The binder covered a surface made mostly of loops on a bacterial TrmH family RNA methyltransferase. The patch offered neighboring tyrosines, an isoleucine, charged side chains of both signs and some accessible backbone.

Target sequence: MKSWPEKHPERIAIVDNIRSLHNVGAIFRTADGAGFGGVILCGITAQPPRAEIRKSALGAEEFVPWKYVQKTQDAIASLRRDGYQIIALECTEHSQPLDGFHPVDKIALVIGNEYYGISNEILDICDEIRHLPMRGEKISLNVSVAFGIAAYELAKHYDQKESPQRNEI

Starting binder: MSKELVEELRELIEELKKNNGDDSDVLEFIEDLLESANINTVEDLDEFIEELMDEGFTREEMRILGKIFEAAYELLLKAEEEQ

Predicted starting complex, target first:
């Protein structure tokens, strides 16, 4: 069983009240593939081990560290104190497209409920609100699909980052 | 359980009505629907929410109602644990 690592992973997913066990498993599988080093399961979100989670995760919940936090705002506050930029994946009147966003070294990506998204209370304490533009009739994507697109887009910034050696210190 | 659910949610609904003037009709509408709905399990609540989405509630309306649904899920999950 993977325990939450003492080292702070560069990218963490905050799973804010997701109802579907299938989506939770898909998020684990995507986190493993995209290089997210931690998943925080919040509120009503089911926790491993669950057969339905394993079915979609294909065992990824064994490789990606995770922990449970009852209140999403507490997870956010803790990560902010640890230097994480908090990014909500949500479409609002004030959100900006994810395209062109430049993440800092440590980020936490918040993903919300399949039906009602991320509450305004949570959005208000995030540093950034970023969305995937919708060009058709539907107003949103399945949350695990949206996470996959966002996670792989964000991963590009970490795959190509090099440690700066100039005037460090 | 539905009666207990609605009673626990009333304080939250009234708080939301104070903050959402013209949206108070939507919040009263959802309160009446919750009172009349036969919601005993989290699956019942899933179906209820899906019906609202099929009726054409906007993304912003669903986000406003999300605090109510989140609280309802928590109460239903606690009740299931006590069984």
């Amino acid at each position: 069983m993977k325990s939450w690592p003492e080292k702070h992973p560069e990218r963490i997913a905050i799973v804010d009240n997701i109802r579907s066990l299938h989506n939770v498993g898909a998020i684990f599988r995507t986190a493993d593939g995209a290089g997210f080093g931690g998943v925080i399961l919040c509120g009503i979100t089911a926790q491993p081990p669950r057969a339905e989670i394993r079915k979609s995760a294909l065992g990824a919940e064994e490789f990606v560290p995770w922990k449970y936090v009852q209140k999403t705002q507490d997870a956010i506050a803790s990560l902010r104190r640890d230097g994480y930029q908090i990014i909500a994946l949500e479409c609002t009147e004030h959100s900006q497209p994810l395209d062109g966003f430049h993440p800092v070294d440590k980020i936490a990506l918040v993903i919300g409920n399949e039906y009602y998204g991320i509450s305004n209370e949570i959005l208000d304490i995030c540093d950034e609100i970023r969305h995937l533009p919708m060009r058709g009739e539907k107003i949103s994507l399945n949350v695990s699909v949206a996470f996959g697109i966002a996670a792989y887009e964000l991963a590009k910034h970490y795959d190509q980052k090099e440690s700066p050696q100039r005037n460090e210190i | 359980m539905s009666k207990e659910l609605v009673e626990e949610l009333r304080e939250l609904i009234e708080e939301l009505k104070k903050n959402n003037g013209d949206d108070s009709d939507v919040l009263e509408f959802i309160e009446d629907l919750l009172e009349s709905a036969n919601i005993n399990t989290v699956e019942d609540l899933d179906e209820f929410i899906e019906e609202l989405m099929d009726e054409g509630f906007t993304r912003e309306e669903m986000r406003i109602l999300g605090k109510i649904f989140e609280a309802a899920y928590e109460l239903l999950l606690k009740a299931e644990e006590e069984q």

Structures and outcomes alike were computed, not measured, so every statement about binding is a prediction from a modeled interface.

The binder met the target with its third and fourth helices. On the third, V42, E43 and D46 gathered around the target's R19, while I49, E50 and M53 lay against the target's Y115. On the fourth, R59 and R63 paired with the target's E90, M62 and F69 touched its Y116, E70 met its N17, and Y73 and L77 reached its I44. Each step made swaps in the binder and was compared with the reference, the best design so far, which at first was the starting sequence.

The first step, R63Y+L77F, was predicted to bind far more weakly. The binder's R63 had formed a salt bridge with the target's E90, hydrogen-bonded to the backbone of C91 and I118, and rested along S119 and N120. Tyrosine lacks arginine's charge and its spread of hydrogen bond donors, while phenylalanine put a larger ring where L77 had met the target's I44. The variant had no reliable pose, and either swap could have been responsible.

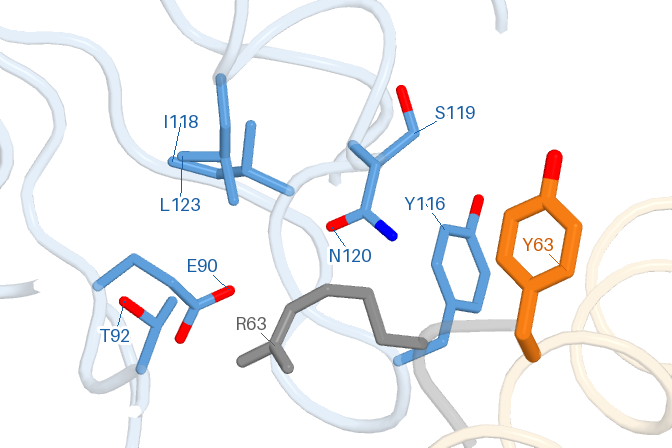
R63Y near the target's E90, I118, S119 and N120, with the old side chain in gray, the new one in orange and target residues in blue. In every panel, a dashed line is a polar contact in that particular model; only those that persist from model to model count as bonds in the text.

V42D+K67N was strongly disfavored by the calculation. The binder's V42 had leaned on the target's R19, and K67 had only grazed the target's S119 and E121. An aspartate near an arginine sounds attractive, but this one joined the already acidic E43 and D46 on the binder, just as a positive charge was removed. Excess negative charge was a possible cause, though no dependable pose emerged to show it.

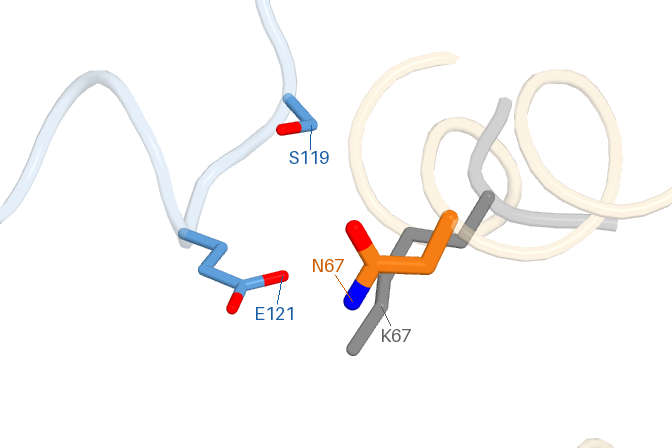
K67N beside the target's S119 and E121.

E50F+Y73F brought a large predicted loss. The binder's E50 had hydrogen-bonded to the target's Y115, which phenylalanine cannot do. Y73 had rested on the target's R19 and I44, and its replacement kept the ring but dropped the hydroxyl. The lost hydrogen bond was the more obvious suspect, but the model could not place this variant with confidence.

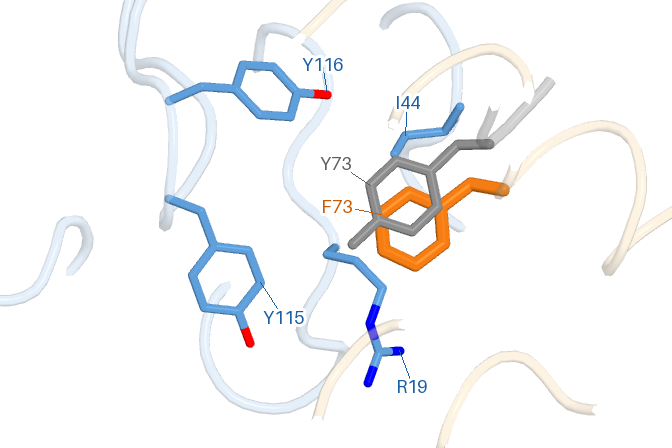
Y73F with the target's R19, I44, Y115 and Y116.

With M53I+E74R, predicted affinity was higher, and the variant became the reference. Isoleucine lay against the target's Y115 as methionine had, with a less flexible side chain. R74, like the glutamate before it, only brushed the target's I44. One helical turn away, the binder's E70 no longer sat close to the target's D16, an uncomfortable pairing of negative charges. That relief may have helped, as may firmer packing, but neither swap was tested alone.

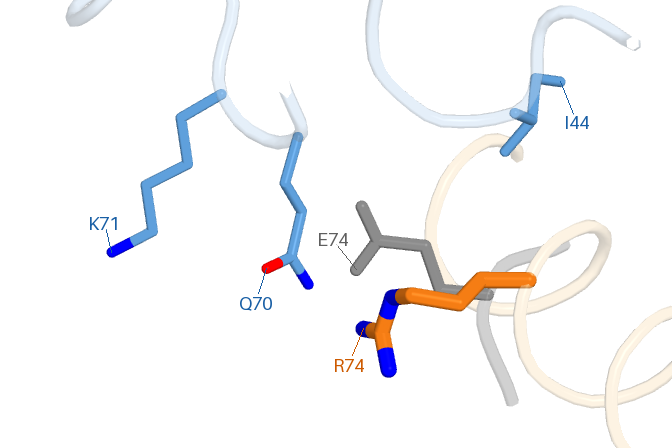
E74R near the target's I44, Q70 and K71.

Next came V42P+E51K, which was predicted to bind more tightly and was carried forward. The contacts did not explain why. Proline touched the target's R19 less than valine had, the binder's D46 stopped packing against that arginine, and position 51 had no lasting target contact before or after. Proline often suits the start of a helix, and lysine made an acidic binder less negative, so the benefit may have been indirect.

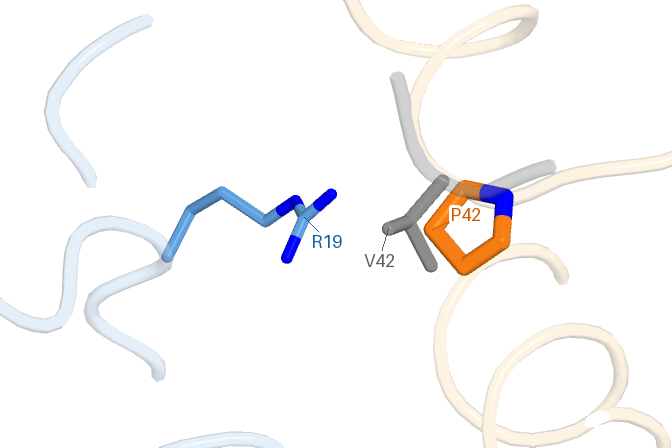
V42P next to the target's R19.

R63Y+E70N was predicted to impair binding severely. The binder's Y63 still touched the target's S119 and N120, but lost the E90 salt bridge, the backbone hydrogen bonds and the contacts with I118 and L123. N70 stayed on the target's N17 and added a hydrogen bond to Y116, while the binder's L77 came away from the target's I44. Both variants carrying R63Y had now fared badly, which pointed toward a need for the arginine without isolating it.

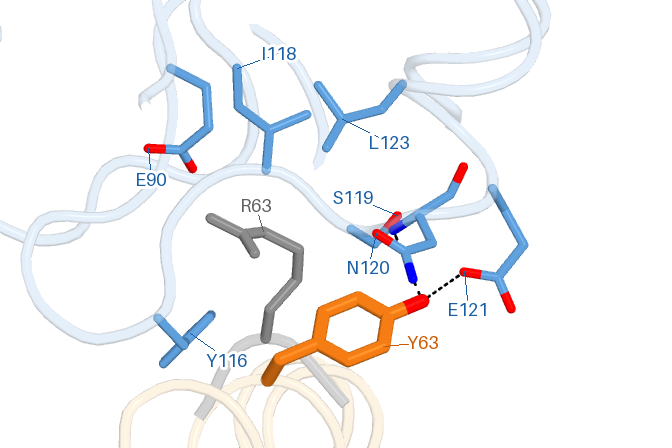
R63Y among the target's E90, I118, S119, N120 and L123.

Predicted affinity was much lower for P42S+F69K, and the reference stayed as it was. The binder's P42 had made only glancing contact with the target's R19, whereas F69 had packed against the target's Y116. Trading an aromatic ring for a charged lysine plausibly spoiled that hydrophobic contact or the binder's own core, although there was no trustworthy pose to inspect.

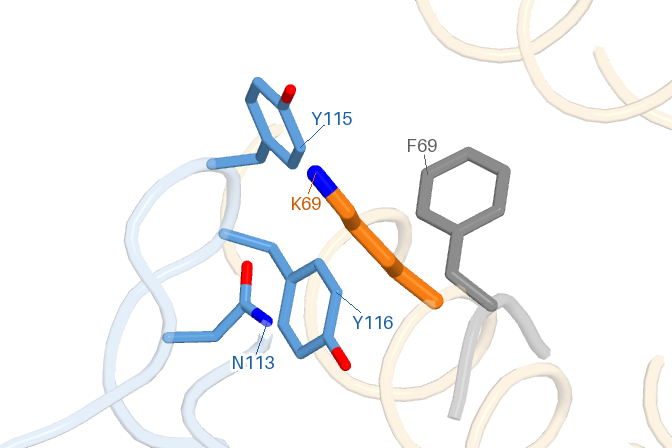
F69K laid onto the earlier design's pose, with the target's N113, Y115 and Y116.

E43H+R59M left predicted binding about the same and was not kept. The binder's E43 gave up its salt bridge with the target's R19, which histidine hardly reached. R59 gave up its bridge with the target's E90, and methionine merely skimmed the target's Y115, Y116, G117 and I139. These ion pairs therefore seemed dispensable, perhaps because the binder's D46 and R63 could serve the same partners.

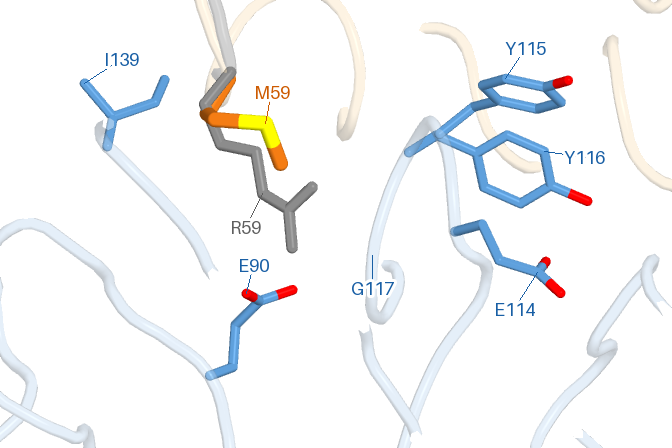
R59M near the target's E90, Y115, Y116, G117 and I139.

The calculation heavily disfavored E43K+I53D. Lysine replaced the salt bridge to the target's R19 with a like charge that scarcely touched it, and aspartate abandoned the contact I53 had made with the target's Y115. The binder's R63 also lost its hydrogen bond to the target's I118 backbone and its contact with N120. Added packing, of the binder's D46 on the target's R19 and E70 on Y116, did not compensate. Since losing the E43 bridge had been tolerated before, the charge reversal or the loss of a hydrophobic side chain at 53 was the likelier cause.

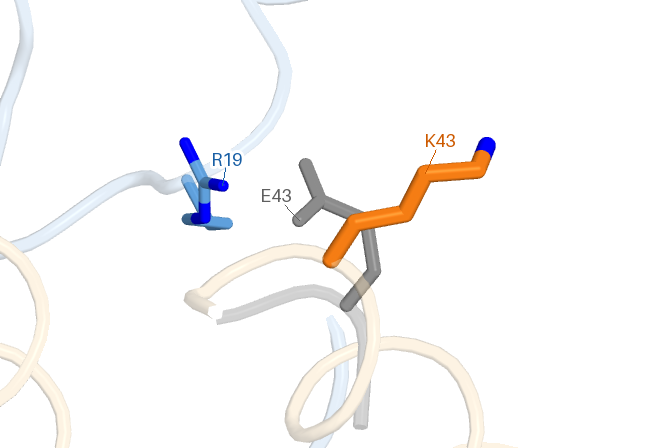
E43K beside the target's R19.

P42Y+I49T was predicted to bind much more weakly. Tyrosine packed against the target's R19 more fully than proline had, and threonine still reached the target's Y115, but the binder's L77 lost touch with the target's I44. These contacts explained little of so large a drop. A bulky ring may have shifted the binder, or threonine's hydroxyl may have suited a hydrophobic spot poorly.

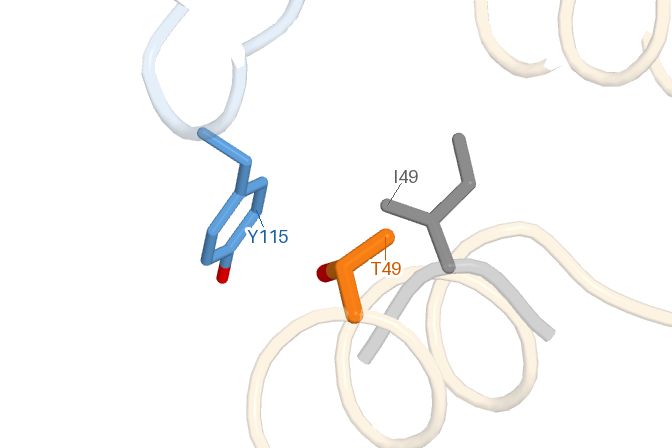
I49T against the target's Y115.

I53L+I64V made no appreciable difference to predicted affinity, so the reference stood. Leucine touched the target's Y115 more lightly than isoleucine had, position 64 stayed at the fringe of the target's N120, and the binder's D46 regained its packing on the target's R19. Position 53 appeared to accept more than one hydrophobic shape.

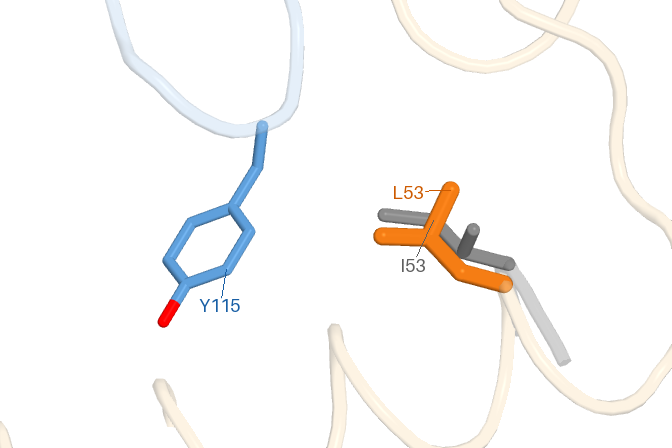
I53L beside the target's Y115.

I49A+E70L was favored by the calculation and became the reference. Alanine still touched the target's Y115, so position 49 did not seem to need bulk. Leucine kept the contact that glutamate had made with the target's N17 and extended it to I44, a natural partner for a hydrophobic side chain. The binder's R63 also rearranged, giving up the target's E90 and the I118 backbone hydrogen bond while gaining contact with T92 and a hydrogen bond to N120. The leucine offered an appealing explanation, but the credit belonged to the pair.

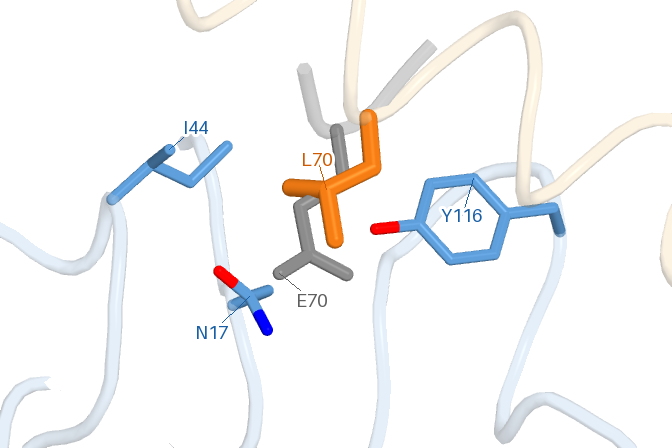
E70L with the target's N17, I44 and Y116.

Predicted binding was essentially unchanged by E35D+L77I, which was set aside. Position 35, on the binder's second helix, made no persistent target contact as either acid. Isoleucine at 77 rested on the target's I44 just as leucine had, suggesting that either aliphatic side chain could cover that spot.

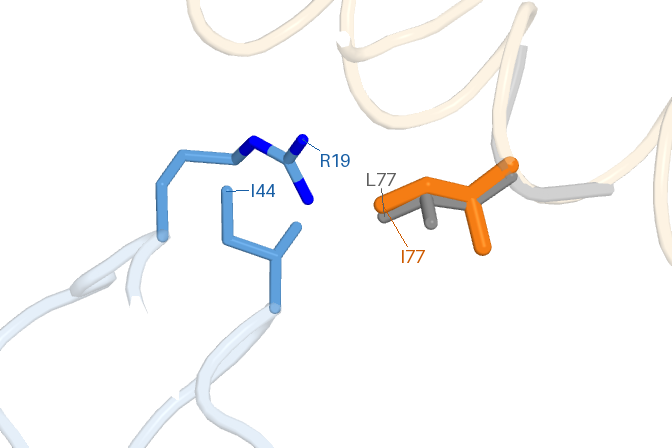
L77I near the target's R19 and I44.

For G66D+F69I, the predicted loss was large. The binder's G66 had sat just within reach of the target's Y116, so aspartate added bulk and charge where there may have been little room. Isoleucine kept position 69 hydrophobic but removed the ring that had met the same tyrosine. No convincing pose was found, and as with F69K, a second swap prevented blaming the ring's loss alone.

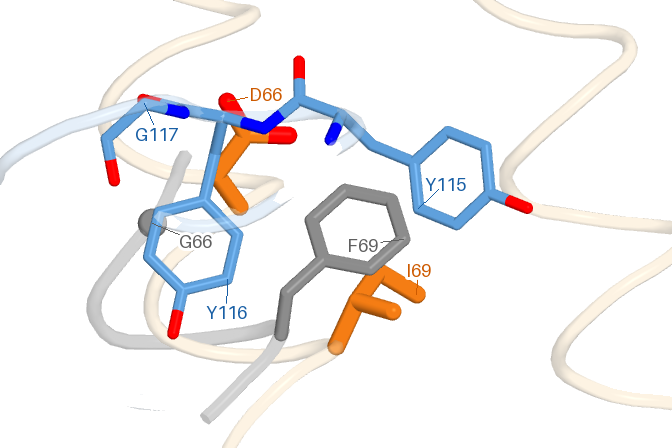
G66D+F69I laid onto the earlier design's pose, with the target's Y115, Y116 and G117.

D46P+M62G sent predicted affinity sharply lower. In the reference, the binder's D46 bridged to the target's R19 and touched Y115, while M62 lay on the target's Y116. Both contacts were at risk, and so were the helices, since proline lacks a backbone NH and glycine makes a helix more flexible. The model settled on no clear pose.

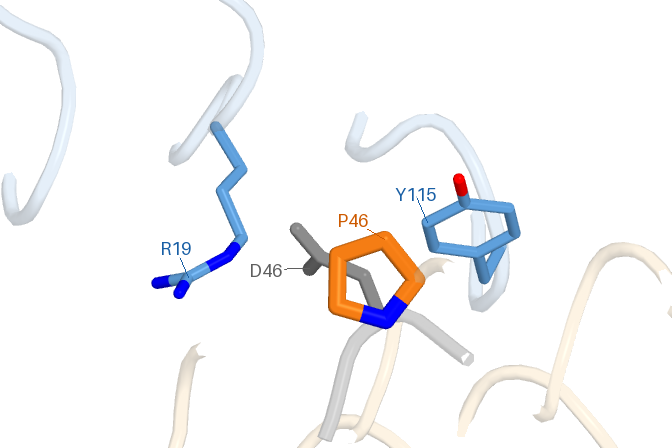
D46P near the target's R19 and Y115.

D46P+L77E was predicted to impair binding greatly, again without a reliable pose. Proline once more removed the acid facing the target's R19, and glutamate put a charge where leucine had covered the target's I44. The shared proline was a reasonable suspect in both losses, though each time its companion could also have done harm.

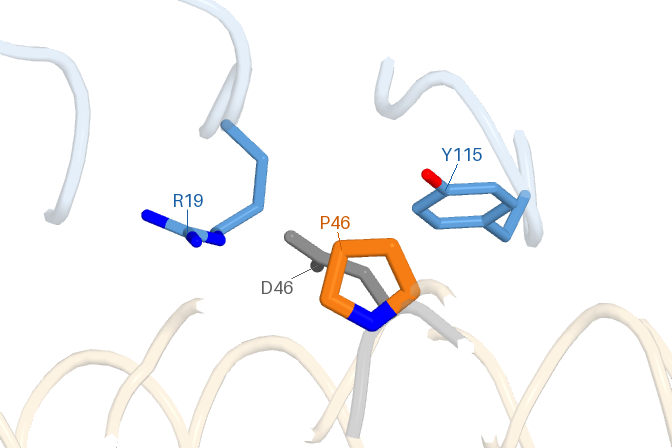
D46P laid onto the earlier design's pose, with the target's R19 and Y115.

The best design overall came from the I49A+E70L step and also carried M53I+E74R and V42P+E51K. It had a confidently modeled interface and was predicted to bind far more tightly than the start.

Final binder: MSKELVEELRELIEELKKNNGDDSDVLEFIEDLLESANINTPEDLDEFAEKLIDEGFTREEMRILGKIFLAAYRLLLKAEEEQ

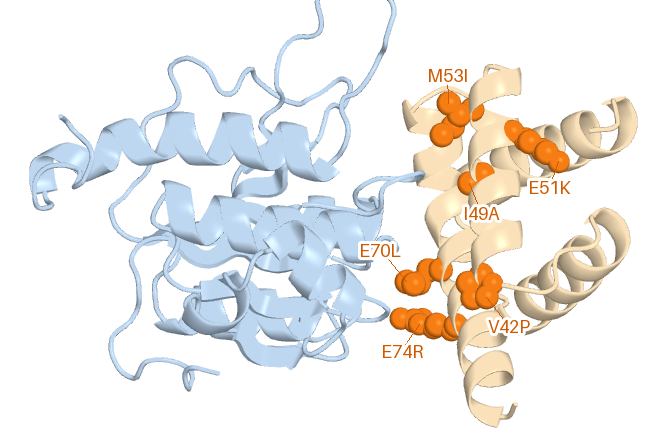
The whole final complex, with the target in pale blue, the binder in pale orange and side chains that differ from the start as orange spheres.

Because swaps always came in pairs, what this target wants from a binder has to be inferred. The predictions favored hydrophobic cover for its tyrosines and isoleucine. Against the target's Y115, that meant alanine at binder position 49 and isoleucine or leucine at 53, with E50 supplying a hydrogen bond. Against the target's Y116, it meant M62 and an aromatic F69, with glycine left at 66. Around the target's I44, it meant L70, Y73 and leucine or isoleucine at 77.

Among polar contacts, the predictions favored keeping the binder's D46 opposite the target's R19, and R63 reaching the target's C91 backbone and N120. The salt bridges from the binder's E43 and R59 looked more negotiable. Proline at 42, lysine at 51 and arginine at 74 belonged to favored variants despite little or no target contact. The changes to avoid, going by the disfavored pairs, were charges at 53, 66, 69 or 77, lysine facing the target's R19, tyrosine at 63, and proline or glycine replacing contact residues within the helices.